# A helical minibinder against a fungal methyltransferase domain

The target was a methyltransferase domain-containing protein from the leotiomyceta group of fungi. Its binding site was mostly helical, with a short stretch of strand at one edge.

Target sequence: MSMIEVQLPKSYLREAREALSVHECMQIYDKWAATYNDEVGDVAQDYVAPSLVAQAVLRVANRSPESAAILDAGCGTGLVGQALATAGATVIDGFDLSPAMLAVARETGVYRNLIRGDLTCRIEVADGVYDAVVCVGTFTLGHVGSTPALREFARITRTNGIVAATMLEEVWVPGGFQAEVEALVSEGQVAVVFQELIDYVKGHGDKAMLVILKKTLRAEEKGLQSDMEDRY

The starting binder had 87 residues in four helices: MTEQEKENRELDIIMIFLFSGMDLVALRPDDPERKEALDELFARFLVALERMRGHPGYEWTVENMRRRLRSLGLEENLEILEEVVAQ

The two are predicted to dock like this:
């Protein structure tokens, strides 16, 4: 039974309403959630990115979780899919190269479809199918680079949908991720909603860029106009 | 962007961190600091919620917090939420 007296409502609201910013919320988050070390190494407690990305989907995709179609690109064992389902999402597809990872992901029970595929290639999905595409823990020192993956995520995301991804700090610039995000923005395909370094795994010192992009209407108009001229 | 669109975007980011923080802290039922952490995050949530009264996601945000508070058995926090919402 929660009996803790919380004397916050009226006076606290008056005093506090002037001061809350994104930076202050990130500091409070770091204090309680992101930097707290769990000595037993619980992956769910140490790996904050799935929870942040799940919340990004809820807030930015402009849809209720029950109706939003979400692709978990590079889903692995399904940690992001589980975070999405906890947040209320029900239409979640997973995409991974590894059949062994997909077998574990299937056991979570949260995925509608599990697709074997390679993020270094074209994704066999039509334009604008998803309300959100998420990609957490894939852009590391491994084989998946900034292209074609980021462009493919933008392509398959619906207008006003989102792409939410993490890139390990070490690959953000040398791996071409910063340049590719900037290119997509300058081409009018996406707008940056959020782009900040976060602690990727608590107590390990690794940082990642959390990037949240919104698919723009202008990009679709521009693409259609260019495609028509090229065809004819 | 309009000033309202900028405000709505800022509130979205604020809520991403506050809800994620509460969800992660809630995973630690035996942590002696858990209640203190949840109360601090909830207090900041109430401040942000007051700014959200014109935000298109206001009702969704309130319902999401209701579900969490019920699930965690935080009955006093839930009563506070309902008082704030009723204003």
């Amino acid at each position: 039974m929660s009996m803790i007296e919380v004397q916050l409502p009226k006076s606290y609201l008056r005093e506090a309403r002037e001061a809350l910013s994104v930076h202050e919320c990130m500091q409070i988050y770091d204090k309680w959630a992101a930097t707290y070390n769990d000595e037993v190494g619980d992956v769910a407690q140490d790996y904050v990115a799935p929870s942040l990305v799940a919340q990004a989907v809820l807030r930015v995709a402009n849809r209720s979780p029950e109706s939003a179609a979400i692709l978990d690109a590079g889903c692995g064992t399904g940690l992001v899919g589980q975070a999405l389902a906890t947040a209320g999402a029900t239409v979640i597809d997973g995409f991974d190269l590894s059949p062994a990872m997909l077998a574990v992901a299937r056991e979570t029970g949260v995925y509608r479809n599990l697709i074997r595929g390679d993020l270094t290639c074209r994704i066999e999905v039509a334009d604008g199918v998803y309300d959100a595409v998420v990609c957490v823990g894939t852009f590391t020192l491994g084989h998946v680079g900034s292209t074609p993956a980021l462009r493919e995520f933008a392509r398959i995301t619906r207008t006003n949908g989102i792409v939410a991804a993490t890139m390990l700090e070490e690959v953000w610039v040398p791996g071409g991720f910063q340049a590719e995000v900037e290119a997509l923005v300058s081409e009018g395909q996406v707008a940056v909603v959020f782009q900040e370094l976060i602690d990727y795994v608590k107590g390990h010192g690794d940082k990642a860029m959390l990037v949240i992009l919104k698919k723009t209407l202008r990009a679709e108009e521009k693409g259609l106009q260019s495609d028509m001229e090229d065809r004819y | 962007m309009t000033e309202q669109e900028k405000e709505n975007r800022e509130l979205d980011i604020i809520m991403i961190f506050l809800f994620s923080g509460m969800d992660l802290v809630a995973l630690r039922p035996d942590d002696p600091e858990r209640k203190e952490a949840l109360d601090e995050l909830f207090a900041r949530f109430l401040v942000a919620l007051e700014r959200m009264r014109g935000h298109p996601g206001y009702e969704w945000t309130v319902e999401n917090m209701r579900r969490r508070l019920r699930s965690l058995g935080l009955e006093e926090n839930l009563e506070i939420l309902e008082e704030v919402v009723a204003q």

Every structure and every effect on binding described here was computed, not measured. Each mutant was built from, and compared with, the template, meaning the best design up to that point. All substitutions were in the binder.

## Helix 1, helix 2 and the loop between them

The first mutant combined Ile16→Val, Val47→Ala and Val84→Ser, and its predicted binding was much weaker. Ile16 had rested against the target's Gln55, Ala56 and Arg59, and Val47 against the target's Ala16, while Val84 had no stable partner. The mutant could not be placed reliably. Shortening two hydrophobic contact residues may have loosened the fit.

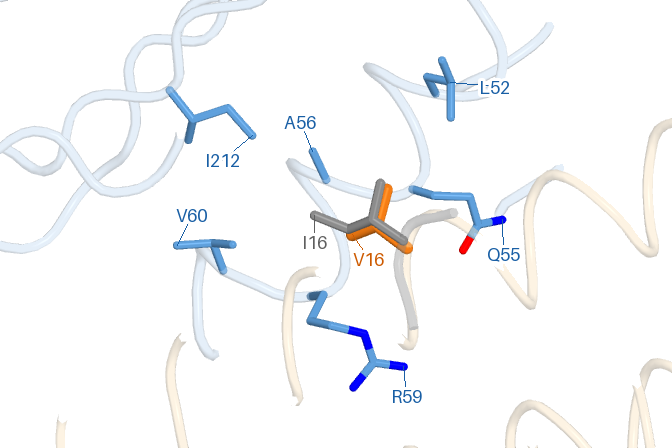
Ile16→Val near the target's Gln55, Ala56 and Arg59, with the old side chain gray, the new one orange and target residues blue. Dashes in these pictures mark polar contacts in a single prediction; the text follows the consensus of the predictions, so the two can differ.

Arg28→Lys, in the loop after helix 1, was predicted to diminish binding. Arginine had hydrogen-bonded to the backbone of the target's Trp32 and leaned on its Tyr36 and Gln45. Lysine instead formed a salt bridge with the target's Glu39. The binder moved, and its Ser20 lost hydrogen bonds to the target's Tyr29 and Ser51. Arginine's broad, flat tip probably suited this spot better than a small amine.

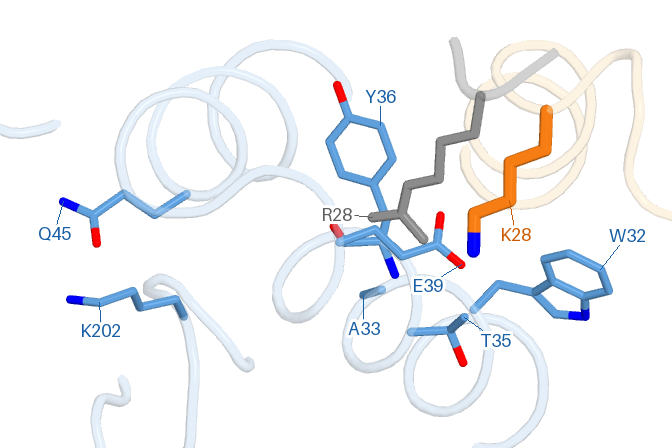
Arg28→Lys beside the target's Trp32, Tyr36, Glu39 and Gln45.

With Arg9→Leu, Asp39→Tyr and Leu74→Ile, the binder came out far behind in the prediction. Only Arg9 had held a consistent contact, lying against the target's Val193 and hydrogen-bonding to its backbone, a bond leucine's side chain cannot make. No dependable complex emerged, and the cause could not be narrowed to one substitution.

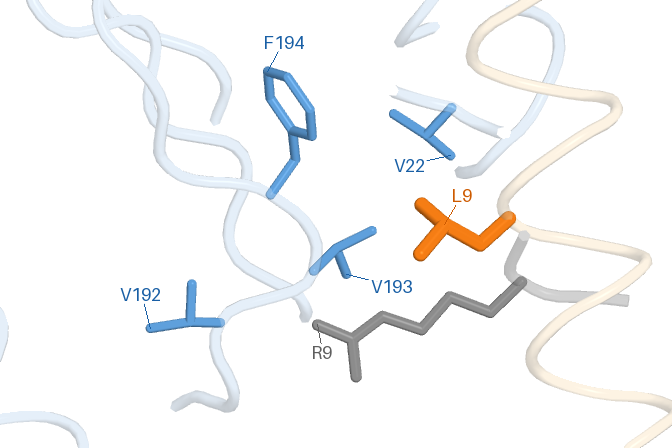
Arg9→Leu, overlaid on the template's pose, near the target's Val193 and Phe194.

Lys35→Arg, Arg51→Gln and Glu75→Asp together gave weaker predicted binding. Gln51 kept arginine's hydrogen bond to the backbone of the target's Leu20 and added contact with its Ala19. The other two positions had no lasting partner before or after, so the contacts did not explain the loss.

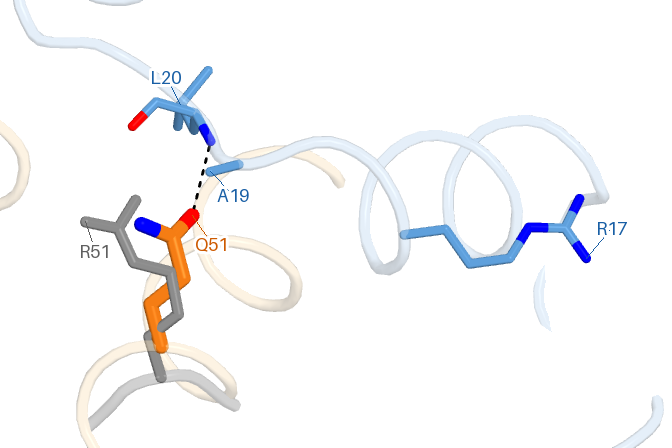
Arg51→Gln beside the target's Ala19 and Leu20.

Ile16→Thr alone was predicted to diminish binding sharply. The fit against the target's Gln55, Ala56 and Arg59 gave way to a complex too uncertain to interpret. Threonine, like the valine tried earlier, is shorter than isoleucine, which suggested that this position needed the full hydrophobic bulk.

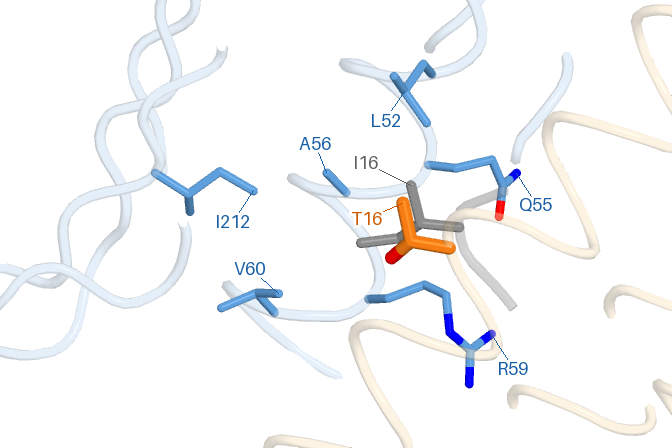
Ile16→Thr among the target's Leu52, Gln55, Ala56 and Arg59.

## The two flanks of helix 1

Asn64→Asp, in helix 3, made predicted binding stronger. Asparagine had only grazed the target's Ala87, whereas aspartate formed a salt bridge with the target's Arg59. This charge pairing probably outweighed the loss of the binder's Thr61 hydrogen bond to that arginine and the new proximity of the binder's positive Arg68. The binder's Arg44 also gained a salt bridge with the target's Glu24. This mutant became the template.

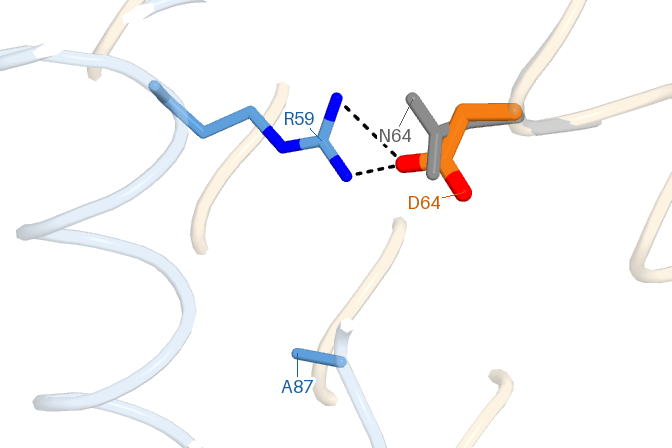
Asn64→Asp near the target's Arg59 and Ala87.

The next mutant carried Glu10→Arg, Phe19→Tyr and Arg68→Lys, and fell far behind in the prediction. Position 10 stayed marginal, Tyr19 kept phenylalanine's contacts with the target's Gln55 and Arg59, and Lys68 no longer crowded that arginine. These local changes looked harmless, yet the binder settled differently and its Ser20 lost the bond to the target's Tyr29.

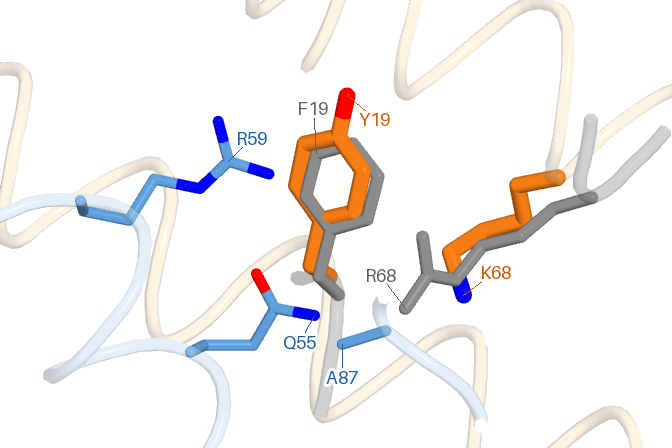
Phe19→Tyr and Arg68→Lys around the target's Gln55, Arg59 and Ala87.

Predicted binding was weaker with Ile13→Leu and Glu36→Met. Position 13 still met the target's Val22 and Phe194, and position 36 its Trp32. However, the binder's Ser20 lost its hydrogen bonds, and its Glu40 no longer lay against the target's Trp32. Small changes in shape may have disturbed these more distant contacts.

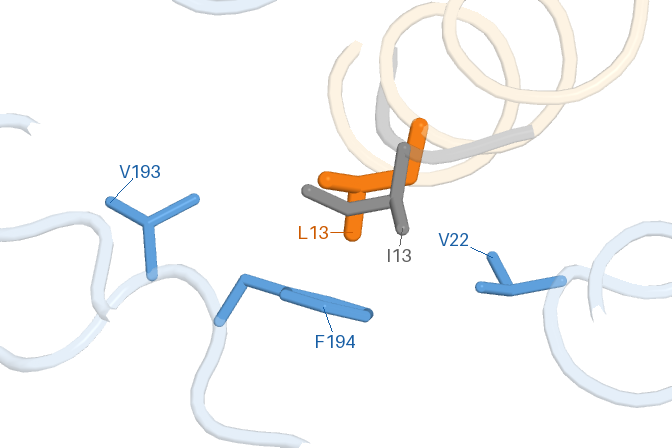
Ile13→Leu beside the target's Val22, Val193 and Phe194.

## Polar contacts around the central aromatic residues

Asp12→Trp, Asp23→Thr and Arg28→Trp were together predicted to diminish binding greatly. In the template, Asp12 had touched the target's Arg59, Asp23 had hydrogen-bonded to its Gln55, and Arg28 had lain against its Tyr36. The mutant found no convincing placement. Bulky indole rings may have fitted poorly, and removing aspartates took away charge that could complement Arg59.

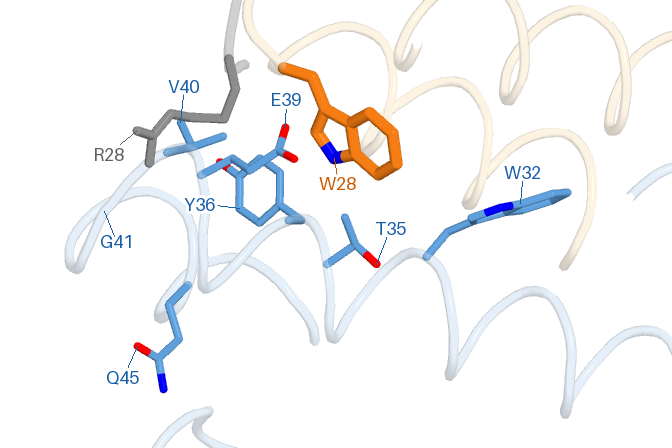
Arg28→Trp near the target's Trp32, Tyr36 and Glu39.

Asp23→Asn with Glu40→Val also left predicted binding much weaker. Asn23 switched its hydrogen bond from the target's Gln55 to its Ser51, and the binder's Ser20 lost its own bonds. Glu40 had contacted the target's Ile28 and Trp32, hydrogen-bonded to the latter and formed a salt bridge with its Lys31. Valine, short and uncharged, merely brushed the target's Tyr12, a likely contributor to the loss.

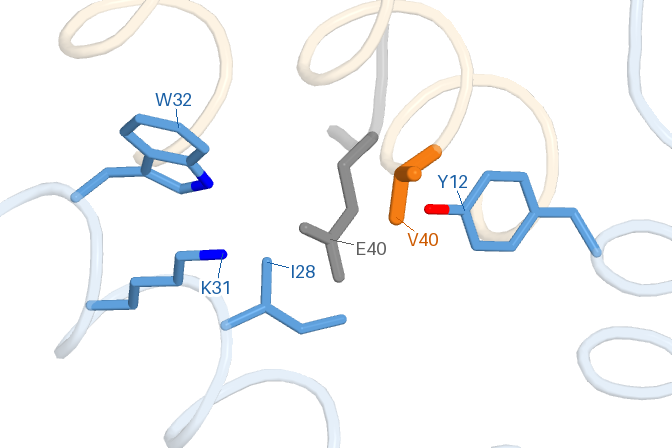
Glu40→Val near the target's Tyr12, Ile28, Lys31 and Trp32.

On its own, Ser20→Asn put the binder far behind in the prediction. Serine had nestled against the target's Tyr29, Ser51 and Leu52, hydrogen-bonding to the first two. With asparagine, no trustworthy binding mode was found. Its amide can also form hydrogen bonds, but was probably too large for the space.

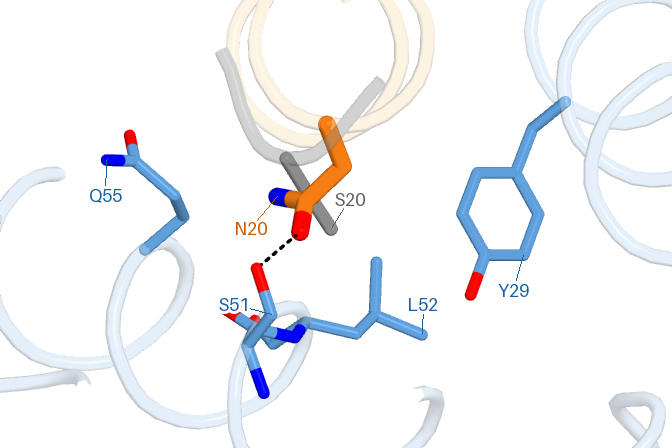
Ser20→Asn among the target's Tyr29, Ser51, Leu52 and Gln55.

## The edges and the hydrophobic face

Arg9→Gln with Ala43→Met was predicted to boost binding. In this template, Arg9 had sat near the target's like-charged Lys214, and glutamine removed that pairing while staying against the target's Val193. Met43 lost alanine's contact with the target's Tyr12, and the binder's Asp12 reached the target's Val60. Relief of repulsion was a plausible benefit, though not a guarantee, given the earlier leucine mutant. Both substitutions entered the template.

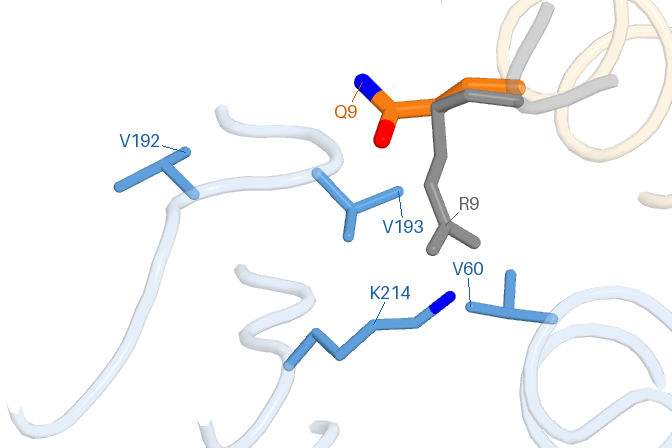
Arg9→Gln near the target's Val60, Val193 and Lys214.

Met43→Ala, Glu83→Lys and Val84→Ser came out ahead in the prediction. The restored alanine fitted against the target's Tyr12 and Leu13, while positions 83 and 84 lost their faint contacts. The binder's Glu36 gained a hydrogen bond to the target's Tyr12, and its Asp39 reached the target's Leu8, although its Asp23 let go of the target's Gln55. A small residue at 43 may have let helix 2 lie closer. All three substitutions were carried forward.

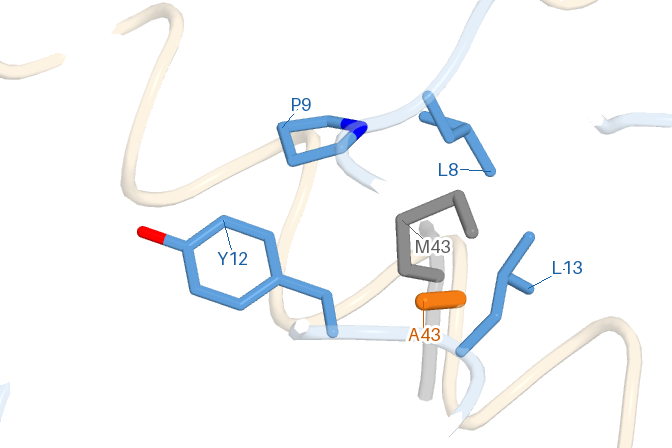
Met43→Ala beside the target's Leu8, Pro9, Tyr12 and Leu13.

Combining Ile13→Ser, Leu24→Gln and Arg67→Tyr made predicted binding far weaker. Ile13 had covered the target's Val22, Val193 and Phe194, and Leu24 its Tyr29, Ala33, Tyr36 and Val48, while Arg67 had no regular partner. The complex became poorly defined, probably because polar side chains were ill matched to these hydrophobic patches.

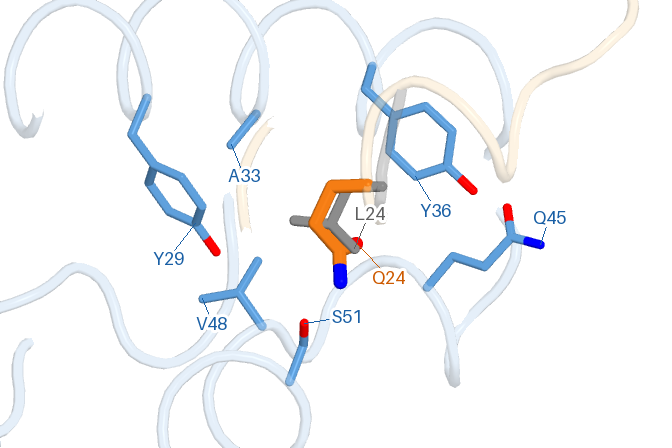
Leu24→Gln, overlaid on the template's pose, among the target's Tyr29, Ala33, Tyr36 and Val48.

Gln9→Glu, Leu18→Met and Ser84→Pro were predicted to diminish binding substantially. Glu9 only skimmed the target's Val193 and Lys214, Met18 added the target's Ile28 to leucine's contact with its Cys25, and Pro84 grazed its Gln7. The binder was displaced, and its Ser20 again lost its hydrogen bonds. Proline may also have distorted helix 4, but no substitution was tested separately.

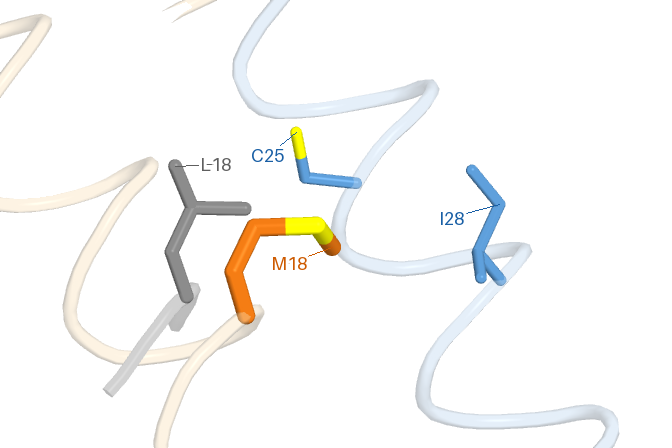
Leu18→Met beside the target's Cys25 and Ile28.

## What the target asked of a binder

The best design carried Arg9→Gln, Asn64→Asp, Glu83→Lys and Val84→Ser. It had a confidently modelled interface and came out far ahead of the starting binder in the prediction.

Final sequence: MTEQEKENQELDIIMIFLFSGMDLVALRPDDPERKEALDELFARFLVALERMRGHPGYEWTVEDMRRRLRSLGLEENLEILEKSVAQ

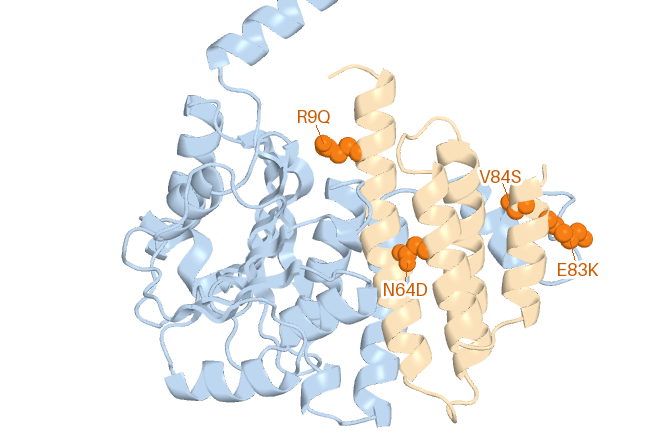
The final complex, with the target pale blue, the binder pale orange and side chains that differ from the start as orange spheres.

The predictions favored a hydrophobic face on binder helix 1, formed by Ile13, Ile16, Phe17 and Leu24, with the small hydroxyl side chain of Ser20 bonded to the target's Tyr29 and Ser51. Around it, they favored arginine at 28 near the target's Trp32 and Tyr36, and aspartate at 64 opposite its Arg59. Less certainly, since these positions changed only in combinations, they favored glutamate at 40 by the target's Lys31 and Trp32, neutral glutamine at 9 and small alanine at 43.

The predictions argued against shortening Ile16, enlarging Ser20, replacing Arg28 with lysine or making the hydrophobic face polar. New contacts elsewhere never rescued a mutant that had lost the hydrogen bond between the binder's Ser20 and the target's Tyr29.